# Tuning a minibinder against a Corynebacterium GntR-type protein

The target was an HTH gntR-type domain-containing protein from Corynebacterium.

Target sequence: MPIIVDPFSTTPIFTQLHDSIVKAIASGELAPGTKLNSVRMVAAEFGINPATVKKAYDLLQEEGVVVTHPREGTVVARPTRATAVQRKAIAAQVETALALGKAQGMTPAQLASACSSVLASFSAS

Starting minibinder, 63 residues: MPTPKEAARAYYEPINRKLRALLEEARGDGELWRRLLREYRRVTREYNNLMARIERAERRAAQ

A model of the two together, with the target as the first chain:
């Protein structure tokens, strides 16, 4: 799994795990149907509390990007059409991120370029 | 004098920073990248395990 955890980051470890997996799914590095390492394997690999890994996996499941099966473990979900609730939640997060960038002095062109660059990085998979 | 947490952080943070830089430089060299990633994960595990032991000892001393 293409996961790097930085214990010296100010970002909580569960957030780093969640974000790394979401980005890997979006880029195609983790294809639909790919089995993630178990909570215990990830916790042992990084020397972190299994509860922290489970928190990240639970959030991924709540967001519908992974599915946990009794026998298969946690598997990358096959994409479906985003629900209205999911689209609204993403729109709110995007609004907050762009608002911060504008408040820090980013121009509309800089904001648009940041979005375009991110979307392009997902297509290059 | 530094606390045990401060000492652990001071020792491991530069190593982490160097290994992350080496990982970035090794992009596209699959063999080197995988070896560096294994080393990075080992060092991260060592640090986290050490911090967990320190935290447990500090909780015990505060009781």
């Amino acid at each position: 799994m293409p996961i790097i955890v930085d214990p010296f980051s100010t970002t909580p470890i569960f957030t780093q795990l969640h974000d790394s997996i979401v980005k890997a799914i979006a880029s195609g590095e983790l294809a639909p149907g790919t089995k993630l390492n178990s909570v215990r394997m990830v916790a042992a690999e990084f020397g972190i509390n299994p509860a922290t890994v489970k928190k990240a996996y639970d959030l991924l499941q709540e967001e519908g990007v992974v599915v946990t099966h009794p026998r298969e473990g946690t598997v990358v979900a096959r994409p479906t059409r985003a629900t209205a609730v999911q689209r609204k939640a993403i729109a709110a997060q995007v609004e907050t991120a762009l608002a911060l960038g504008k408040a820090q002095g980013m121009t509309p062109a800089q904001l648009a370029s940041a979005c375009s660059s991110v979307l392009a990085s997902f297509s290059a998979s | 004098m530094p606390t045990p947490k401060e000492a652990a952080r001071a020792y491991y943070e530069p190593i982490n920073r160097k290994l992350r830089a080496l990982l970035e430089e090794a992009r596209g060299d699959g063999e080197l990248w995988r070896r560096l990633l294994r080393e990075y994960r080992r060092v991260t595990r060592e640090y986290n395990n050490l911090m967990a032991r320190i935290e447990r000892a500090e909780r015990r001393a505060a009781q």

Every structure and binding change described here came from computer prediction, and none was measured in the lab.

## 1. Y40->M

Y40, on the binder's second helix, lay against target I4 and V5 and hydrogen-bonded to the V5 backbone. Y40->M seemed to leave predicted affinity intact, and the starting sequence remained the working design. Methionine kept only the I4 contact, suggesting that the hydrogen bond was dispensable here.

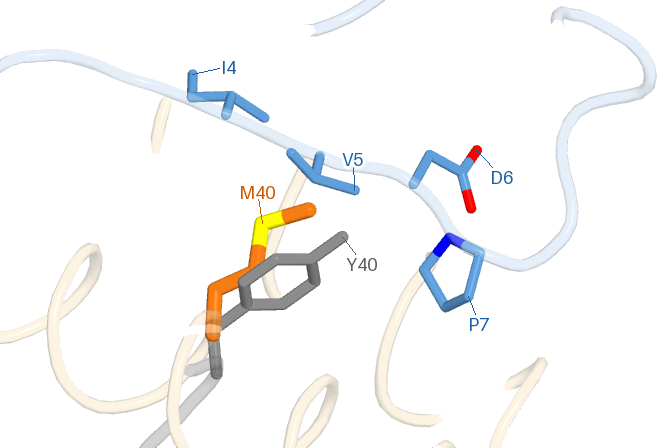
Y40->M, with the old side chain in gray, the new one in orange, and target I4, V5, D6 and P7 in blue. Only one of the repeated predictions is pictured each time, with dashes for its possible hydrogen bonds; the text follows the consensus of the predictions, so the two can differ.

## 2. N49->H

Binder N49, on helix 2, only grazed target G47. What happened to predicted binding with N49->H was that it stayed put, so the mutation was not kept. Histidine made fuller contact with G47, apparently to little effect.

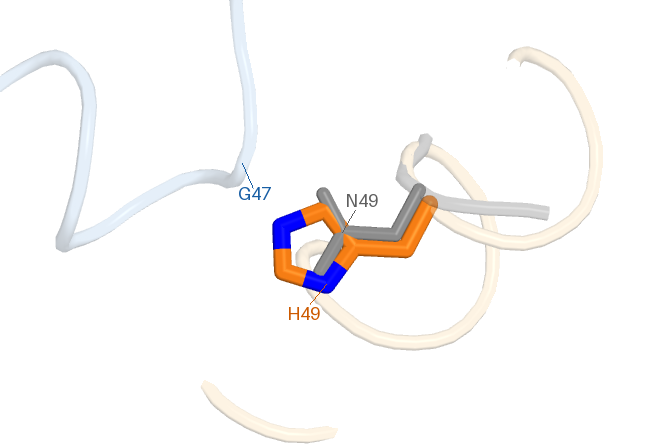
N49->H beside target G47.

## 3. N48->R

Binder N48, on helix 2, hydrogen-bonded to the backbone of target F46 and touched G47. Note on N48->R: predicted binding went down sharply. Arginine reached target G47 and I48, bonding to the G47 backbone instead. The short amide probably fitted the F46 backbone in a way the longer side chain could not.

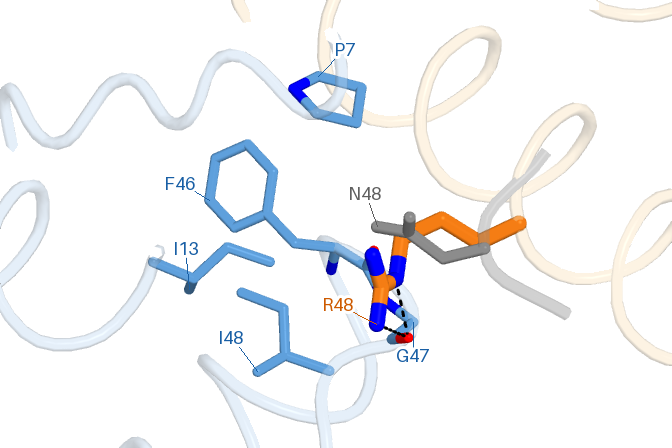
N48->R with target P7, I13, F46, G47 and I48.

## 4. R9->A + Y40->I + R41->E + Y47->H

On binder helix 1, R9 touched target F8. On helix 2, Y40 met target I4 and V5, and Y47 met target P7 and F8. Binder R41 bonded to the target's M1 and I3 backbones, touched F46 and formed a salt bridge with E45.

In the model, this combination likely disfavored complex formation, and heavily. The mutant could not be placed reliably on the target. Repulsion between the new glutamate and target E45 was one plausible cause, though no mutation was isolated.

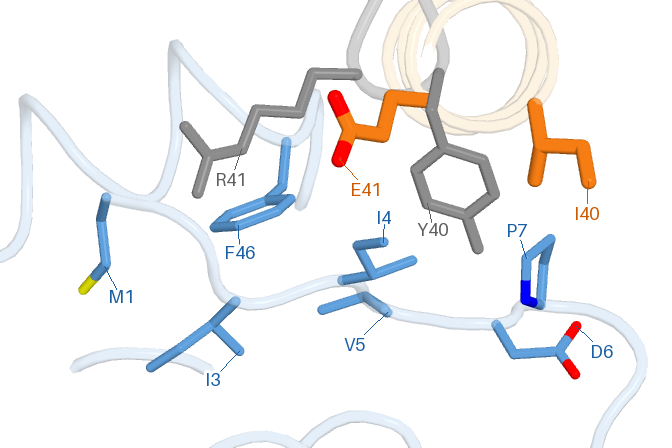
R41->E + Y40->I with target residues including M1, I3, I4, V5 and F46.

## 5. N16->Y

Binder N16, on helix 1, rested against target F8. On this prediction, N16->Y would make binding far weaker. No dependable binding arrangement emerged, leaving no contacts to interpret. There may have been too little room for another ring beside F8.

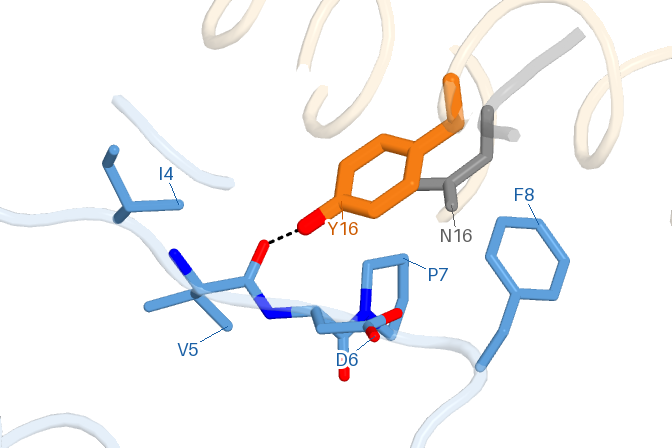
N16->Y with target residues I4 through F8.

## 6. R41->K

Binder R41 spanned two parts of the target, bonding to the M1 and I3 backbones while contacting E45 and F46. R41->K seemed to enhance predicted affinity, and this mutant became the working design.

Lysine gave up the backbone bonds but kept the E45 salt bridge and the contact with F46. A positive charge on a flexible hydrocarbon stem was apparently enough, although the contacts did not explain why lysine did better.

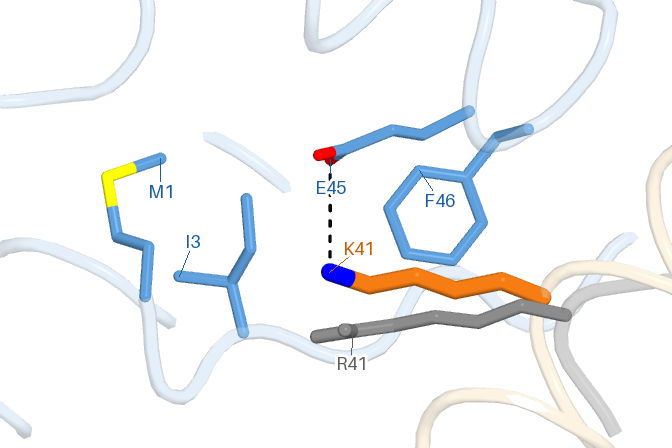
R41->K with target M1, I3, E45 and F46.

## 7. R34->N

Binder R34, on helix 2, had no consistent contact with the target. What happened to computed binding with R34->N was that it held level, and the working design retained arginine. Asparagine found no lasting partner either, as expected outside the interface.

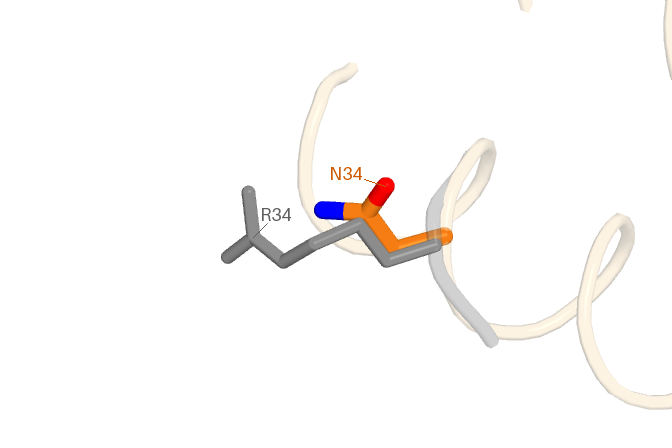
R34->N, with no target residue near enough to draw.

## 8. N16->A + L37->Y + T44->V + N49->L

In the working design, N16 touched target F8. On helix 2, L37 only brushed target M1, I3 and I4, T44 sat against target P7 and F46, and N49 grazed target G47. Note on this combination: predicted binding went up. All four mutations joined K41 in the working design.

Y37 lay along target P2, I3 and I4 and hydrogen-bonded to the I3 backbone. A16 and V44 kept their predecessors' partners, and L49 settled against target G47. Elsewhere, binder R9 gained a bond to the target's F8 backbone, and binder R20 shifted its packing from target D6 to I4 while keeping its D6 salt bridge. Binder Y12 and Y40 drew back from target F8 and I4, respectively.

Tyrosine's reach and valine's better match to nonpolar neighbors may both have helped, but the gain could be assigned only to the group.

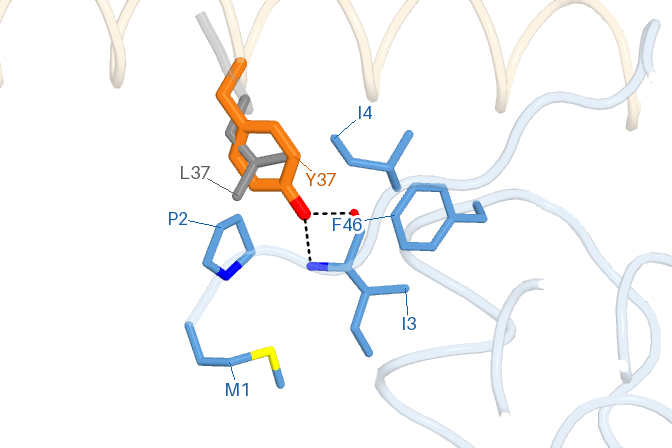
L37->Y with target M1, P2, I3, I4 and F46.

## 9. Y40->A + V44->D + Y47->F + L49->K

Along binder helix 2, Y40 bonded to target V5, V44 touched target P7 and F46, Y47 touched target P7 and F8, and L49 met target G47. By prediction, these mutations likely disfavored complex formation to a large degree.

A40 lost steady contact, D44 kept only P7, and K49 scarcely reached G47, while F47 retained both partners. Removing the ring at 40 and putting a charge among nonpolar residues at 44 were both plausible costs.

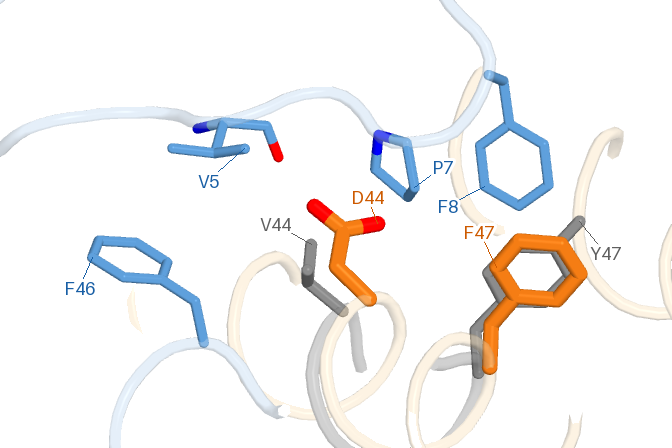
V44->D + Y47->F with target V5, P7, F8 and F46.

## 10. E13->Y + Y37->Q + K41->R + R45->H

Binder E13, on helix 1, touched target F8. On helix 2, Y37 covered target P2 through I4, while K41 and R45 both met target E45 and F46. On this prediction, the combination would make binding much weaker.

Y13 still touched F8, but Q37 only skimmed the target's N-terminus. R41 regained its backbone bonds, and H45 traded target E45 for G47 and a bond to the A44 backbone. Binder R9 lost its bond to F8, and V44 its contact with F46. Losing the ring at 37 and undoing R41->K probably both contributed.

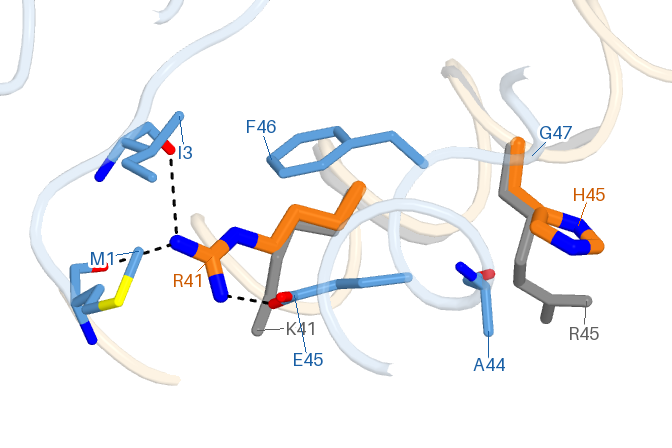
K41->R + R45->H with target M1, I3 and A44 through G47.

## 11. K41->F

Binder K41 lay against target E45 and F46, pairing its charge with E45. K41->F seemed to diminish predicted affinity greatly. Phenylalanine touched the same residues, and binder Y40 regained target I4, but the salt bridge was gone. This pointed to charge as the important feature at 41.

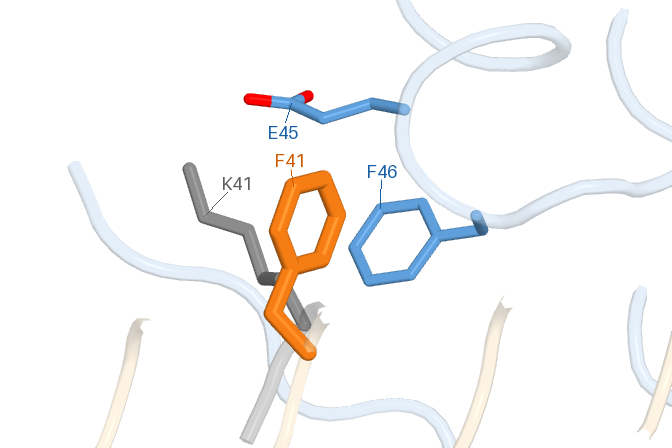
K41->F with target E45 and F46.

## 12. E13->D + R45->K + N48->P + L49->F

Binder E13 touched target F8, and binder R45, N48 and L49 lined the target's E45 to G47 stretch. What happened to predicted binding with these mutations was that it fell steeply. The model gave no trustworthy arrangement of the complex. Proline was a reasonable suspect, since it disrupts helices and lacks asparagine's side-chain amide, but it was not tested alone.

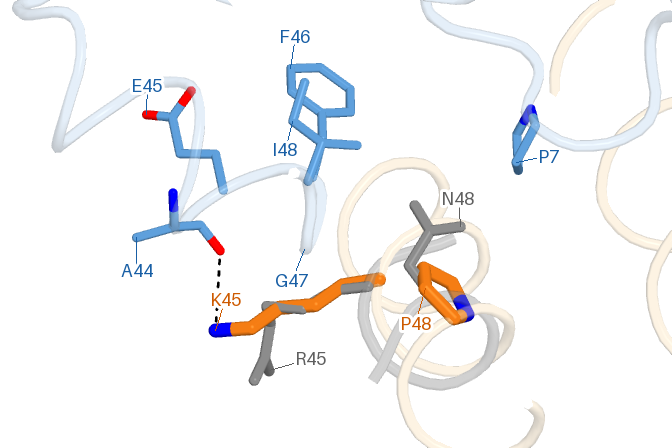
R45->K + N48->P with target P7 and A44 through I48.

## 13. V44->K

Binder V44 nestled against target P7 and F46. In the model, V44->K likely disfavored complex formation, and strongly. The mutant's position on the target was uncertain. With threonine and valine both accommodated, and aspartate part of an earlier large loss, this spot appeared to need a compact, uncharged side chain.

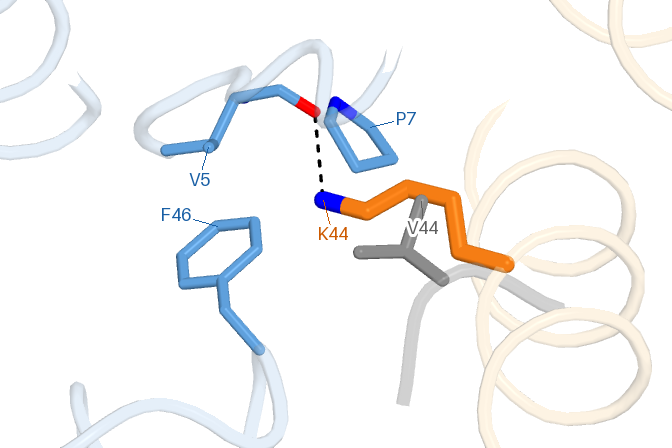
V44->K with target V5, P7 and F46.

## 14. Y12->W + E13->S + R45->A + L49->A

On binder helix 1, Y12 grazed target F8 and E13 rested on it. Binder R45 touched target E45 and F46, and L49 touched target G47. On this prediction, the set would make binding far weaker.

W12 and S13 both contacted F8, but A45 kept only F46 and A49 lost its hold on G47. Trimming helix 2 may have cost more than the larger ring at 12 could repay.

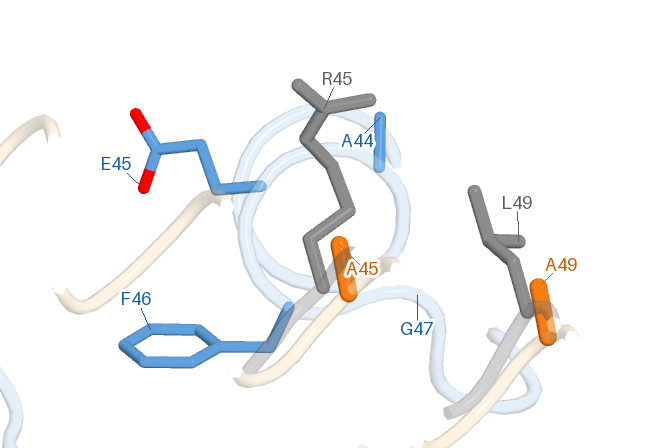
R45->A + L49->A with target A44, E45, F46 and G47.

## 15. R34->N

In the updated working design, R34 still had no regular partner on the target. R34->N again seemed to leave predicted affinity intact, and it was not adopted. Asparagine likewise stayed out of the interface.

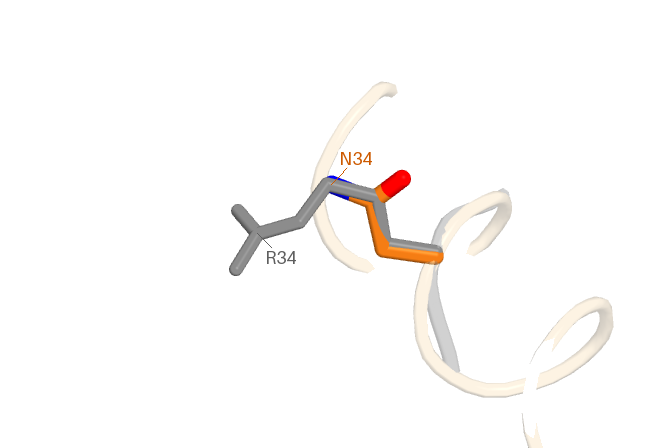
R34->N, with no target residue within drawing range.

## 16. Y37->R

Binder Y37 covered target P2, I3 and I4 and bonded to the I3 backbone. What happened to predicted binding with Y37->R was that it went down.

Arginine bonded to the target's M1 and I3 backbones, touched I4 and formed a salt bridge with E45, while binder Y40 regained I4. However, the packing against P2 and I3 was lost, suggesting that the ring's broad surface was worth more than the added polar bonds.

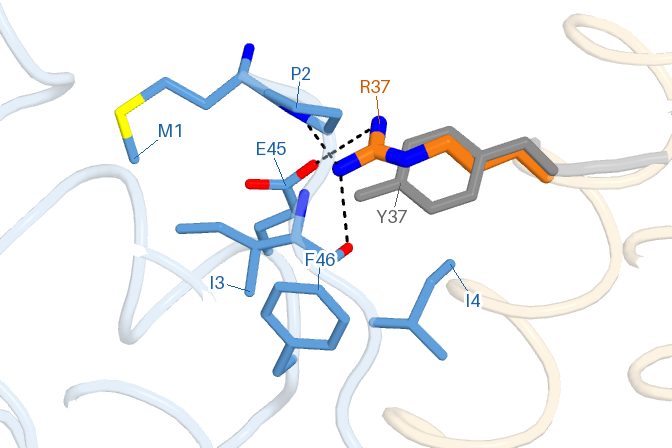
Y37->R with target M1 through I4, E45 and F46.

## What the target wanted from a binder

The best design carried N16->A + L37->Y + R41->K + T44->V + N49->L. It was predicted to bind far better than the start, with a confidently modelled interface.

Final sequence: MPTPKEAARAYYEPIARKLRALLEEARGDGELWRRLYREYKRVVREYNLLMARIERAERRAAQ

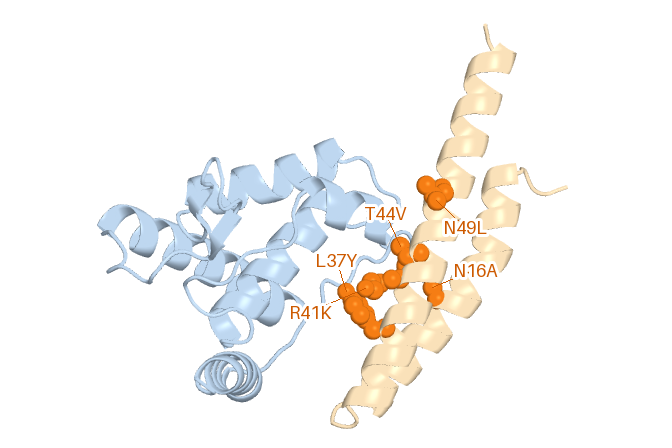
The whole final complex, with the target in pale blue, the binder in pale orange and the changed side chains as orange spheres.

The predictions favored a binder that gripped both the target's N-terminal loop, P2 to F8, and its E45 to G47 stretch. Helix 2 carried most of the interface. It did best with an aromatic ring at 37 along target P2 to I4, and a positive charge at 41, preferably lysine, facing target E45. It also suited a compact, uncharged residue at 44 against target P7 and F46, and asparagine at 48 bonding to the F46 backbone. On helix 1, a small residue at 16 was favored beside target F8.

Binder R9, E13, R20, W33, Y40, R45, Y47 and L49 completed the interface, though their individual requirements were less clear. Methionine at 40, histidine at 49 and asparagine at the outlying position 34 made little difference.

The predictions argued against bulk at 16, charge at 44, losing the positive charge at 41, and replacing Y37 or N48. Extra hydrogen bonds were an unreliable guide, since arginine offered more of them at both 37 and 41 yet gave weaker predicted binding.